# Building a nanobody against an acidic, partly greasy face of a CDI immunity protein

The target is a CDI immunity protein domain-containing protein; proteins of this family protect bacteria from toxins delivered by neighboring cells. The binder is a nanobody, and its residues are numbered sequentially along the chain shown. The binding changes described here come from a computational model judging predicted complexes, so structures and outcomes alike are computed, not measured.

Target: MTNNIQWLKKIEKKLIENDGGDLYSLLEIMYKEQKMNFLQFLYDASKGIGCSPSEGCGYALDQDRDNPEEFDEVSFMFGDYESSTISPPKFVELMQIISNSYIEAHPKDKDSIEFYMNKLRERYSK

Starting nanobody: QVQLQESGGGLVQAGGSLRLSCAASGNLFGVYEMGWYRQAPGKEREFVAGIRFSGKTKYADSVKGRFTISRDNAKNTVYLQMNSLKPEDTAVYYCAVKKFRFPGDPGKSGYWGQGTQVTVSS

Structure prediction before any mutation:
Amino acid sequence: MTNNIQWLKKIEKKLIENDGGDLYSLLEIMYKEQKMNFLQFLYDASKGIGCSPSEGCGYALDQDRDNPEEFDEVSFMFGDYESSTISPPKFVELMQIISNSYIEAHPKDKDSIEFYMNKLRERYSK
Amino acid sequence: QVQLQESGGGLVQAGGSLRLSCAASGNLFGVYEMGWYRQAPGKEREFVAGIRFSGKTKYADSVKGRFTISRDNAKNTVYLQMNSLKPEDTAVYYCAVKKFRFPGDPGKSGYWGQGTQVTVSS
């Protein structure tokens, strides 16, 4: 296991300053739980699928709802209930920031990351 | 996994008021909305009011200005204050929660109470 969380930690301040604090916290928890796989995380997001990496921690996208068409906000749960939300365009913006840092640390994944980011933009633009 | 207990229904004269309550218990992780639906005889169940845990509310057009939804997070309870009741508000009122579904979670995305009758006489 690696100190490869440095690619994420170096953008912590930028994420927090752009309403990405809960997204950063979710990814940090995934790392601490030894469940960090950013490529899989982005792939699932491009399909509208969130995750729950540990009890009392998770985030949800449109396919995690009974009626995906009513989706209007990306939801974060820390504790029992929905604790915060961000807009889908904001989520895409934050994921691009994170993806850019990930690509710097993992250049062999660049094509896959870019493909999934395009799918994510298609899903949550508008 | 989620149990909903409704109370507060009854018979009331037109123009009167009632307050419905719904207490939620069980596994509430991922619940993002609680609300009320109603079903009159011979009609489909329709949305009445909902509240996000952020505090955002939604109302059906037919009840805006007359009904108010609120929530007490400490008690996991949602309330529907119904004022200026009309005979067309007569229905069985159902409490509902909406819950995110995650892979590996055996629970459902939605849960309903058993319903409470509201009857508004003219």
């Amino acid at each position: 296991m690696t100190n490869n969380i440095q690619w994420l930690k170096k953008i912590e301040k930028k994420l927090i300053e752009n309403d990405g604090g809960d997204l950063y916290s979710l990814l940090e928890i995934m790392y601490k739980e030894q469940k960090m796989n950013f490529l899989q995380f982005l792939y699932d997001a491009s399909k509208g699928i969130g995750c729950s990496p540990s009890e009392g921690c998770g985030y949800a996208l449109d396919q995690d709802r009974d009626n995906p068409e009513e989706f209007d906000e990306v939801s974060f749960m820390f504790g029992d209930y929905e604790s915060s939300t961000i807009s889908p365009p904001k989520f895409v913006e934050l994921m691009q920031i994170i993806s850019n840092s990930y690509i710097e640390a993992h250049p062999k994944d660049k094509d896959s990351i870019e493909f999934y980011m395009n799918k994510l933009r298609e899903r949550y633009s508008k | 996994q989620v149990q909903l207990q409704e109370s507060g229904g009854g018979l009331v004269q037109a123009g009167g008021s009632l307050r419905l309550s719904c207490a939620a218990s069980g596994n509430l992780f991922g619940v993002y909305e609680m609300g009320w639906y109603r079903q009159a005889p011979g009609k489909e169940r329709e949305f009445v009011a909902g509240i996000r845990f952020s505090g955002k509310t939604k109302y059906a057009d037919s009840v805006k200005g007359r009904f108010t939804i609120s929530r007490d997070n400490a008690k996991n309870t949602v309330y529907l204050q119904m004022n200026s009741l009309k005979p067309e508000d007569t229905a069985v009122y159902y409490c509902a929660v909406k819950k995110f579904r995650f892979p590996g979670d055996p629970g459902k995305s939605g849960y309903w109470g058993q319903g409470t009758q509201v009857t508004v006489s003219s």

The chemical problem is a mixed surface. The target offers a nonpolar patch around Cys51, Cys57, Tyr59, Ala60 and Met77, which calls for greasy side chains. Around it sit many acids, including Asp44, Asp64, Asp66, Glu70, Asp72, Glu73, Asp80 and Glu82, which call for positive charge or hydrogen bonding. Target Arg65 sits among them and can repel a badly placed cation.

The starting nanobody addresses both halves. Its Phe29, Phe100 and Phe102 pack on the nonpolar patch, while Arg52, Lys56 and Lys98 form salt bridges with the acids. This is the first baseline.

## 1. G30A/F100Y

One swap is in CDR1 and the other in CDR3. The variant is computed to be favorable and becomes the new baseline, carrying both swaps. Binder Phe100 packs on target Ala60, Asp64, Arg65, Ser75 and Met77. Tyr100 keeps all of that packing and adds a hydrogen bond to Ser75, probably because its ring is as broad as phenylalanine's but carries a polar hydroxyl. At position 30, a backbone hydrogen bond to target Asp80 gives way to a slight contact with Met77. Elsewhere, binder Lys58 gains a salt bridge with Glu70, while Tyr32 and Arg52 lose contacts with Arg65 and Glu82. The gain belongs to the pair, since neither swap is isolated.

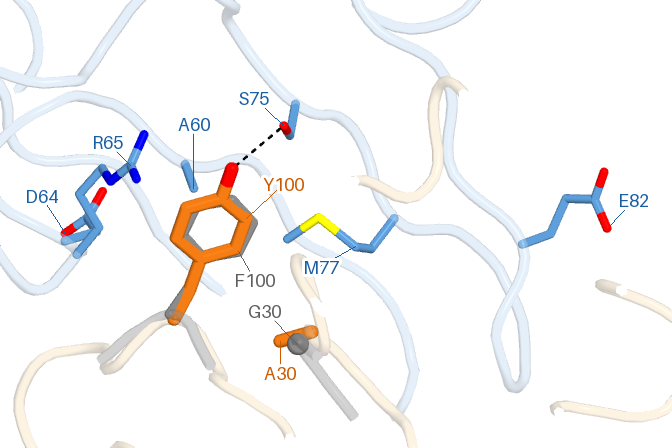
G30A and F100Y, with the old side chains in gray, the new ones in orange and target residues including Ala60, Asp64, Arg65, Ser75 and Met77 in blue. Throughout, dashed lines are the polar contacts of just the one model drawn; the discussion ignores those that don't recur across predictions.

## 2. F53Y/R101W

These swaps fall in CDR2 and CDR3. The calculation strongly disfavors the variant, so the baseline stays. Before the change, binder Phe53 packs on target Tyr81, Glu82 and Ser83, and the backbone of Arg101 hydrogen-bonds with that of Asp64. Afterward the model settles on no reliable placement, so there are no new contacts to compare. Losing a positive charge near Asp64 may contribute, though the modelled contact at position 101 runs through the backbone and says little about the side chain.

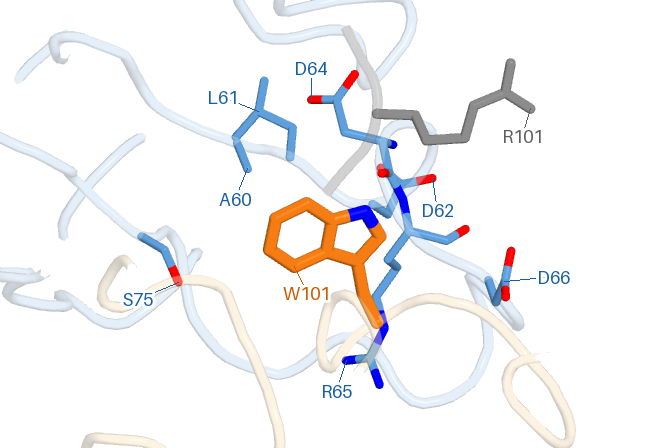
R101W laid onto the earlier design's pose, near target Asp64, Arg65 and Asp66.

## 3. S54G/F102M

Here a CDR2 serine and a CDR3 phenylalanine change together. The variant is expected to reduce affinity by a large margin, and neither swap is kept. Binder Ser54 only grazes target Glu73, but Phe102 is a central contact, packing on Gly50, Cys51, Ser52, Tyr59, Ala60, Asp64 and Met77. The model no longer places the variant with confidence. Methionine is nonpolar too, so the likelier loss is the aromatic ring, although S54G was changed at the same time.

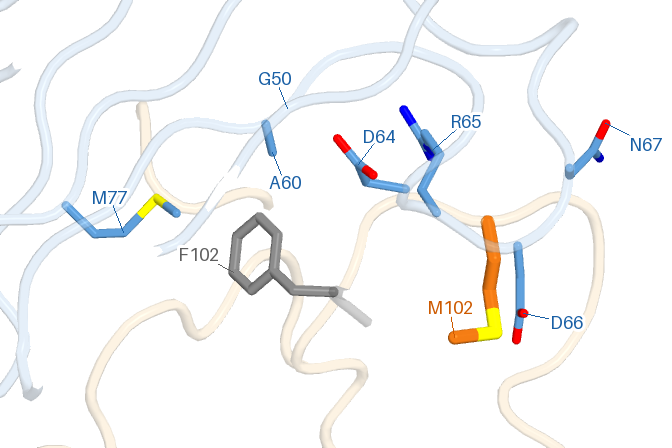
F102M laid onto the earlier design's pose, with target Gly50, Ala60, Asp64 and Met77 among the residues drawn.

## 4. F53G/S109G

Both side chains are cut back to glycine, one in CDR2 and one in CDR3. The computed affinity is essentially unchanged, and the baseline stays. Phe53's packing on target Tyr81, Glu82 and Ser83 disappears, but the backbone of Gly53 hydrogen-bonds to Glu82. Ser109's hydrogen bond to Asp66 is lost without replacement. Around them, the backbones of Ala30 and Val31 pick up hydrogen bonds with Asp80 and Glu82, and Tyr32 bonds to Arg65, while Lys58 loses its salt bridge with Glu70. These gains plausibly offset the losses.

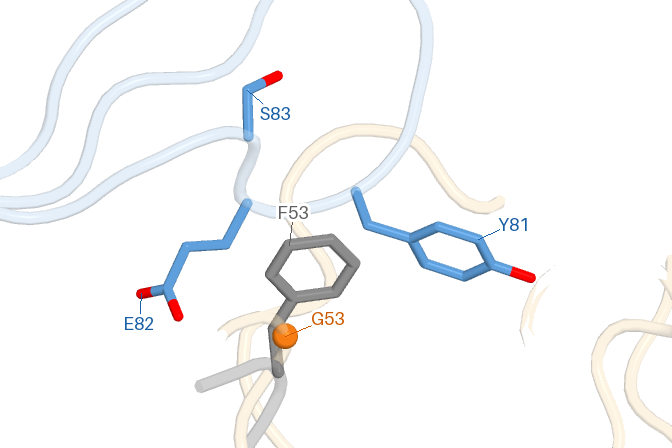
F53G beside target Tyr81, Glu82 and Ser83.

## 5. Y100R/S109N

Both swaps are in CDR3. The variant is computed to be strongly unfavorable, so the baseline is untouched. It starts from Tyr100 packed across target Ala60, Asp64, Arg65, Ser75 and Met77 and bonded to Ser75, with Ser109 bonded to Asp66. No dependable pose emerges after the change. Arg100 would bring a positive charge to a spot already lined by Arg65 and nonpolar residues, a probable source of repulsion. How much S109N adds is unknown.

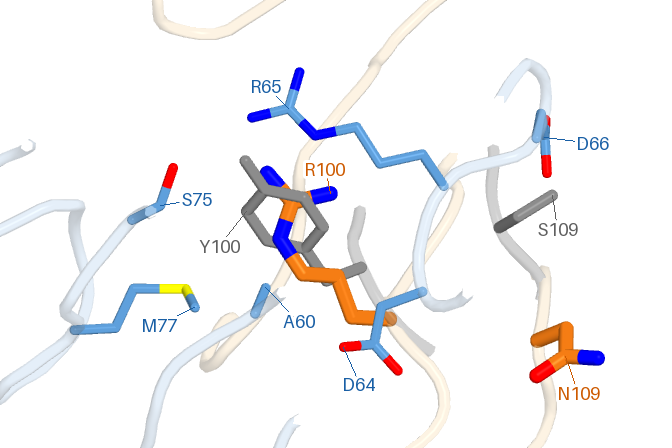
Y100R and S109N near target Ala60, Asp64, Arg65, Asp66, Ser75 and Met77.

## 6. R52K/S109V

This variant makes a conservative swap in CDR2 and a polar-to-nonpolar one in CDR3. It is disfavored by the calculation, and neither swap carries forward. Lys52 keeps the salt bridges that Arg52 makes with target Asp72 and Glu73, and the close approach of like charge to Arg65 is relieved. Val109 packs on Asp66 where Ser109 had hydrogen-bonded to it. On paper little is missing, so the contacts do not explain the drop.

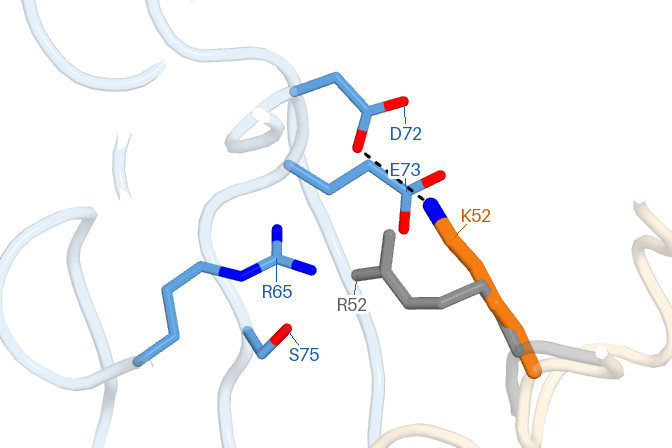
R52K facing target Arg65, Asp72, Glu73 and Ser75.

## 7. Y32P/R101I

A CDR1 tyrosine becomes proline and a CDR3 arginine becomes isoleucine. The variant is expected to reduce affinity severely, leaving the baseline in place. Binder Tyr32 packs on target Arg65, and the backbone of Arg101 is paired with that of Asp64. With both residues changed, the model loses a trustworthy arrangement. Proline has no aromatic ring to set against Arg65, which may be part of the cost, but R101I could matter as much or more.

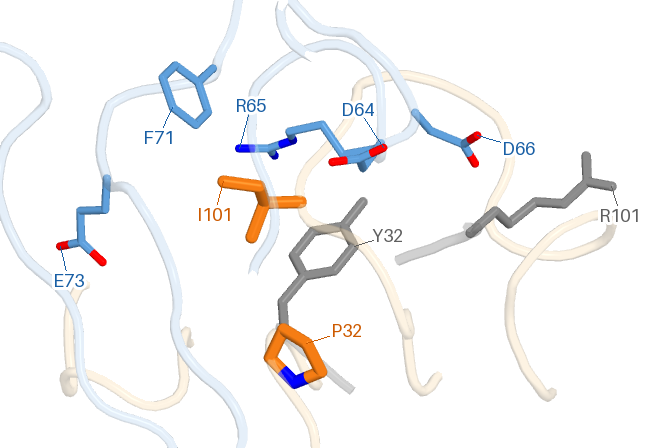
Y32P and R101I laid onto the earlier design's pose, near target Asp64, Arg65, Asp66 and Glu73.

## 8. L28V/S54T

Two small changes go into CDR1 and CDR2. They are computed to be unfavorable together, and the baseline holds. Leu28 had grazed target Asp80, and Val28 has no lasting contact. Thr54 shifts a light touch from Glu73 to Glu82 and Thr85. Arg52 gains a salt bridge with Glu82 while Lys58 loses one with Glu70, which looks like an even trade. The contacts therefore give no clear reason for the result.

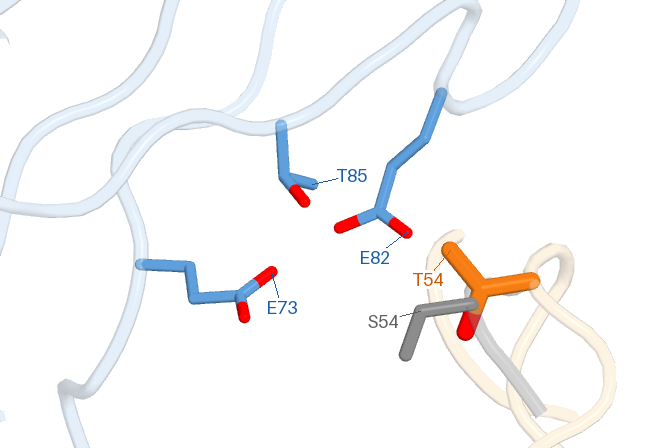
S54T near target Glu73, Glu82 and Thr85.

## 9. L28I/F102I

Isoleucine now enters both CDR1 and CDR3. The calculation disfavors this variant, so both swaps are dropped. Ile28 does gain packing on target Tyr81. Ile102, however, keeps only Ser52, Ala60 and Asp64 from Phe102's set, giving up Gly50, Cys51, Tyr59 and Met77. A smaller side chain covering less of the nonpolar patch is a reasonable partial explanation. Arg52 gains a salt bridge with Glu82 as Lys56 loses one with Glu73.

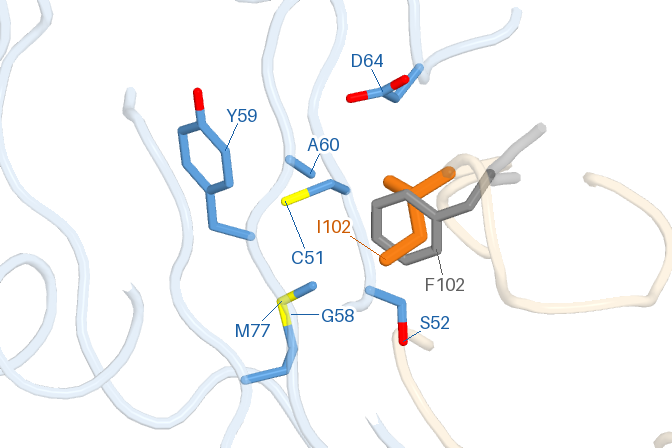
F102I near target Cys51, Ser52, Tyr59, Ala60, Asp64 and Met77.

## 10. S54E/Y100W

An acid goes into CDR2 and a larger aromatic into CDR3. The result is computed to be strongly unfavorable, and the baseline remains. Ser54 sits lightly against target Glu73, while Tyr100 packs on the nonpolar patch and hydrogen-bonds to Ser75. The altered pair leaves the model without a convincing pose. Glu54 would put negative charge near Glu73, so repulsion is a likely contributor. Y100W is not separated from it.

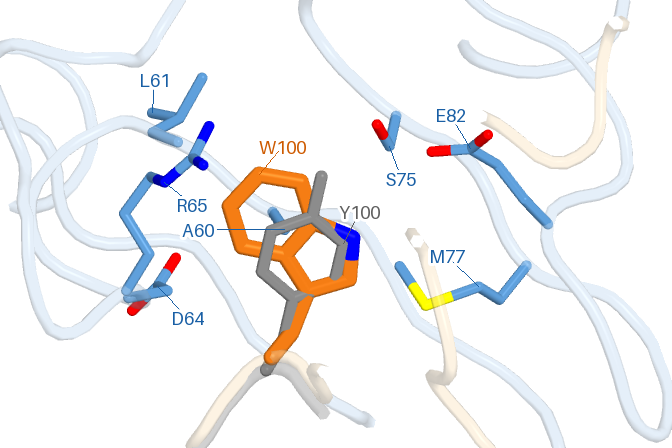
Y100W near target Ala60, Asp64, Arg65, Ser75 and Met77.

## 11. F29W/F102Y

Two aromatic residues are exchanged for other aromatics, in CDR1 and CDR3. The variant is expected to reduce affinity by a wide margin, and the baseline keeps both phenylalanines. Phe29 packs on target Gly56, Cys57 and Met77, and Phe102 covers the stretch from Gly50 to Ser52 along with Tyr59, Ala60, Asp64 and Met77. Neither replacement is placed with confidence. Tyr102 would carry a polar hydroxyl into a largely nonpolar contact, which may be costly, but the larger Trp29 could equally be at fault.

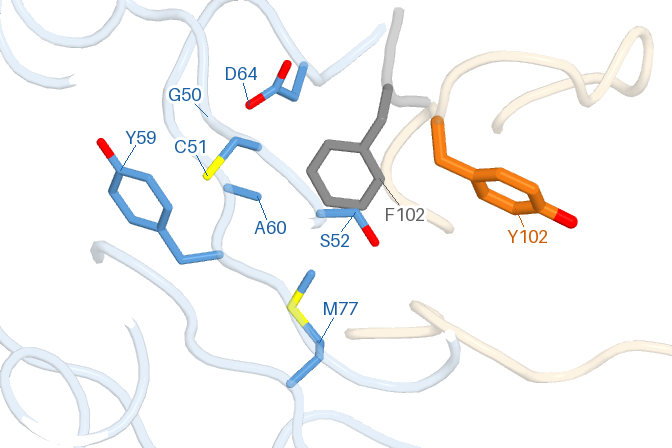
F102Y near target Gly50, Cys51, Ser52, Tyr59, Ala60, Asp64 and Met77.

## 12. S54R/F102L

This variant puts a cation in CDR2 and an aliphatic residue in CDR3. The calculation sees no real change, so the baseline is retained. The side chain of Arg54 hydrogen-bonds to the backbone of target Ser83. Leu102 packs on Ser52, Ala60 and Asp64 only, a smaller footprint than Phe102's. Phe29, Tyr32 and Arg52 gain polar contacts with Asp80, Arg65 and Glu82, respectively, and Lys58 loses its salt bridge with Glu70. The added polar contacts may compensate for the thinner packing, though the pair cannot show which swap does what.

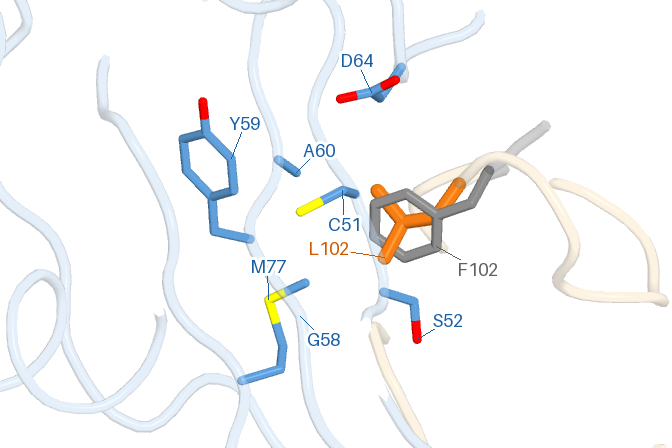
F102L near target Cys51, Ser52, Tyr59, Ala60, Asp64 and Met77.

## 13. F53T/G110S

Small hydroxyl-bearing residues enter CDR2 and CDR3. The variant is favored by the calculation, and both swaps join the baseline. Phe53's packing on target Tyr81, Glu82 and Ser83 is replaced by a hydrogen bond from Thr53 to Glu82. Gly110 had no lasting contact, whereas Ser110 hydrogen-bonds to Asp66. Small polar side chains probably suit these acidic neighbors, but the credit is shared.

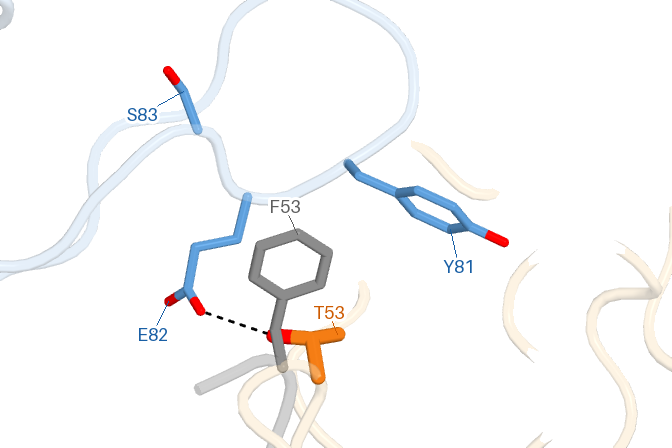
F53T near target Tyr81, Glu82 and Ser83.

## 14. R52N/R101K

Two arginines change, one in CDR2 and one in CDR3. Together they are computed to be strongly unfavorable, and the baseline stands. Arg52 holds a salt bridge with target Asp72, and Arg101 pairs backbone to backbone with Asp64. The model cannot place the variant reliably. Asn52 is neutral and cannot form that salt bridge, a plausible reason for much of the loss. Lys101 keeps its charge, so its share is harder to judge.

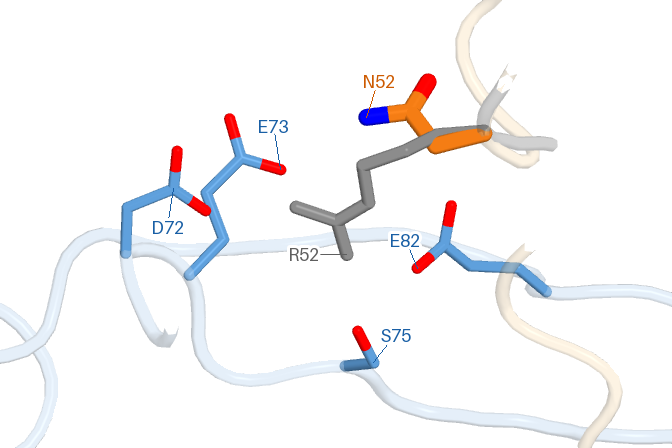
R52N laid onto the earlier design's pose, facing target Asp72, Glu73, Ser75 and Glu82.

## 15. Y100H/R101E

Adjacent CDR3 residues change here. The variant is expected to reduce affinity, so neither swap is adopted. His100 keeps the hydrogen bond to target Ser75 and the packing on Ala60, Ser75 and Met77, but loses contact with Asp64 and Arg65. Glu101 preserves the backbone hydrogen bond with Asp64, yet its negative charge lies close to Asp66, where repulsion is likely. Phe102 meanwhile trades Gly50 for Met77.

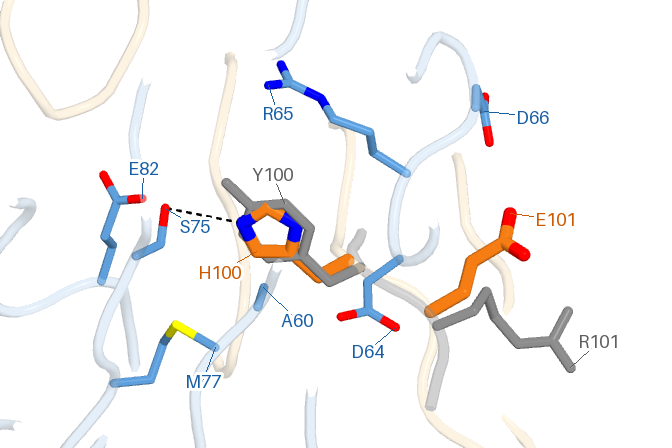
Y100H and R101E near target Ala60, Asp64, Arg65, Asp66, Ser75 and Met77.

## 16. F29I/S109I

Isoleucine replaces a CDR1 aromatic and a CDR3 serine. The calculation strongly disfavors the variant, and the baseline is unchanged. Phe29 had packed on target Gly56, Cys57 and Met77, and Ser109 had bonded to Asp66. The model finds no credible pose afterward. Ile29 is smaller and lacks an aromatic ring, which may weaken that packing, although S109I is an equally open suspect.

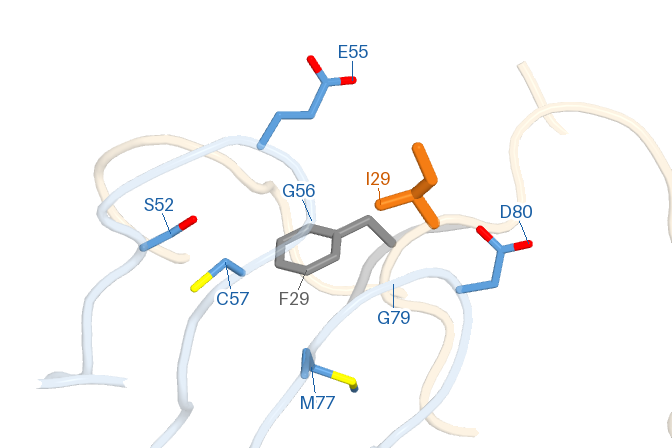
F29I near target Ser52, Gly56, Cys57, Met77 and Asp80.

## 17. L28Q/F29Y

Neighboring CDR1 residues both become more polar. The predicted affinity is about level with the baseline, which is kept. Gln28 touches target Asp80 and Tyr81 only lightly. Tyr29 still packs on Gly56 and Cys57 but loses Met77; its side chain hydrogen-bonds to Ser52 and to the backbone of Cys57 and Gly58. Lys98 also gains a salt bridge with Asp66 and Phe102 gains packing on Met77, while Lys58 comes close to the like-charged Arg65. The new contacts suggest a benefit that the overall result does not show.

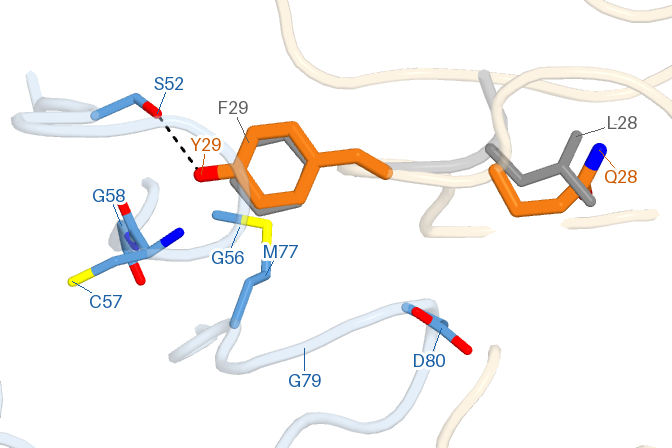
L28Q and F29Y near target Ser52, Gly56, Cys57, Gly58, Met77 and Asp80.

## 18. P103R/S109L

Both swaps are in CDR3, one adding charge and the other a greasy side chain. The variant is computed to be favorable, and both are carried forward. Pro103 had no lasting contact, whereas Arg103 forms a salt bridge with target Asp44, as opposite charges would suggest. Leu109 gives up Ser109's hydrogen bond to Asp66 and packs on Arg65 and Asp66 instead. Lys98 gains a salt bridge with Asp66, and Phe102 gains packing on Met77. The two swaps are not tested apart.

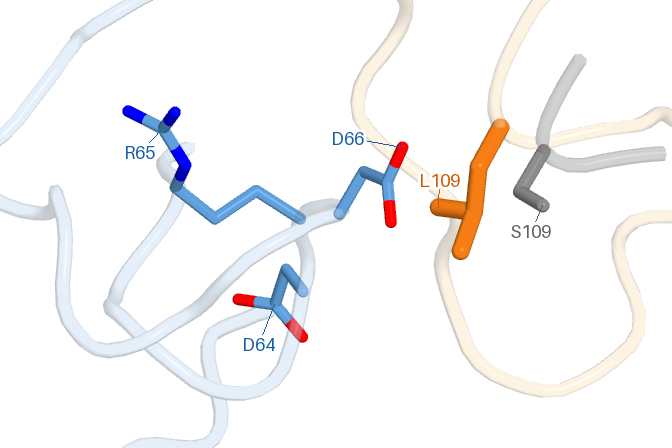
S109L near target Asp64, Arg65 and Asp66.

## The best design overall

The last baseline is the best design of the series, combining G30A, F53T, F100Y, P103R, S109L and G110S. The calculation favors it over the starting nanobody by a large margin, and its interface is modelled with confidence.

Final nanobody: QVQLQESGGGLVQAGGSLRLSCAASGNLFAVYEMGWYRQAPGKEREFVAGIRTSGKTKYADSVKGRFTISRDNAKNTVYLQMNSLKPEDTAVYYCAVKKYRFRGDPGKLSYWGQGTQVTVSS

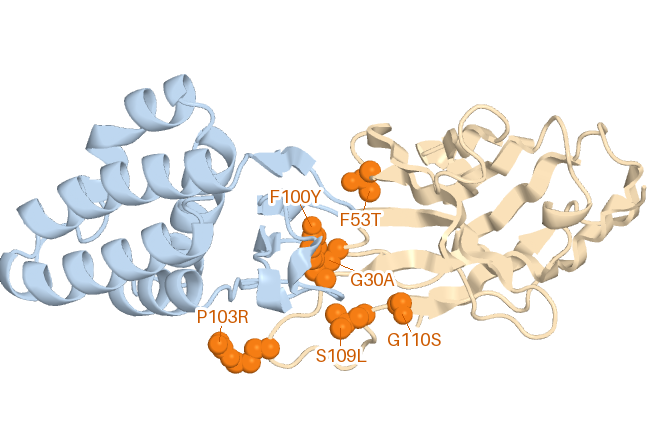
The whole final complex, with the target in pale blue, the binder in pale orange and the side chains that differ from the start as orange spheres.

## What this target wants from a binder

The predictions favor an aromatic core ringed by well-placed positive charge. Position 102 does best as phenylalanine: methionine, isoleucine and tyrosine all appear in weaker variants, and leucine holds level only alongside S54R. Position 100 favors tyrosine, which packs broadly and reaches Ser75; arginine, tryptophan and histidine each sit in disfavored pairs. Position 29 wants a phenylalanine or tyrosine against Gly56 and Cys57, not isoleucine or tryptophan.

Around that core, cations answer the acids. Arg52 faces Asp72 and Glu73, and both replacements tried there come with losses, the neutral asparagine more severely than lysine. Lys56, Lys58 and Lys98 also form salt bridges in the final model, and Arg103 reaches Asp44. Arg101 is best left alone, since every variant that changes it is disfavored, even though its modelled contact is through the backbone.

Position 53 does not need an aromatic, and a small polar threonine is part of a favored pair. Position 109 is harder to read: leucine appears in a favored pair and glycine in a neutral one, but valine, isoleucine and asparagine appear in disfavored ones. What to avoid is clearer: negative charge near Glu73 or Asp66, extra positive charge against Arg65, and thinner packing over Ala60 and Met77. Because every variant changes two positions at once, these remain modelled tendencies, and single swaps would be the natural way to separate them.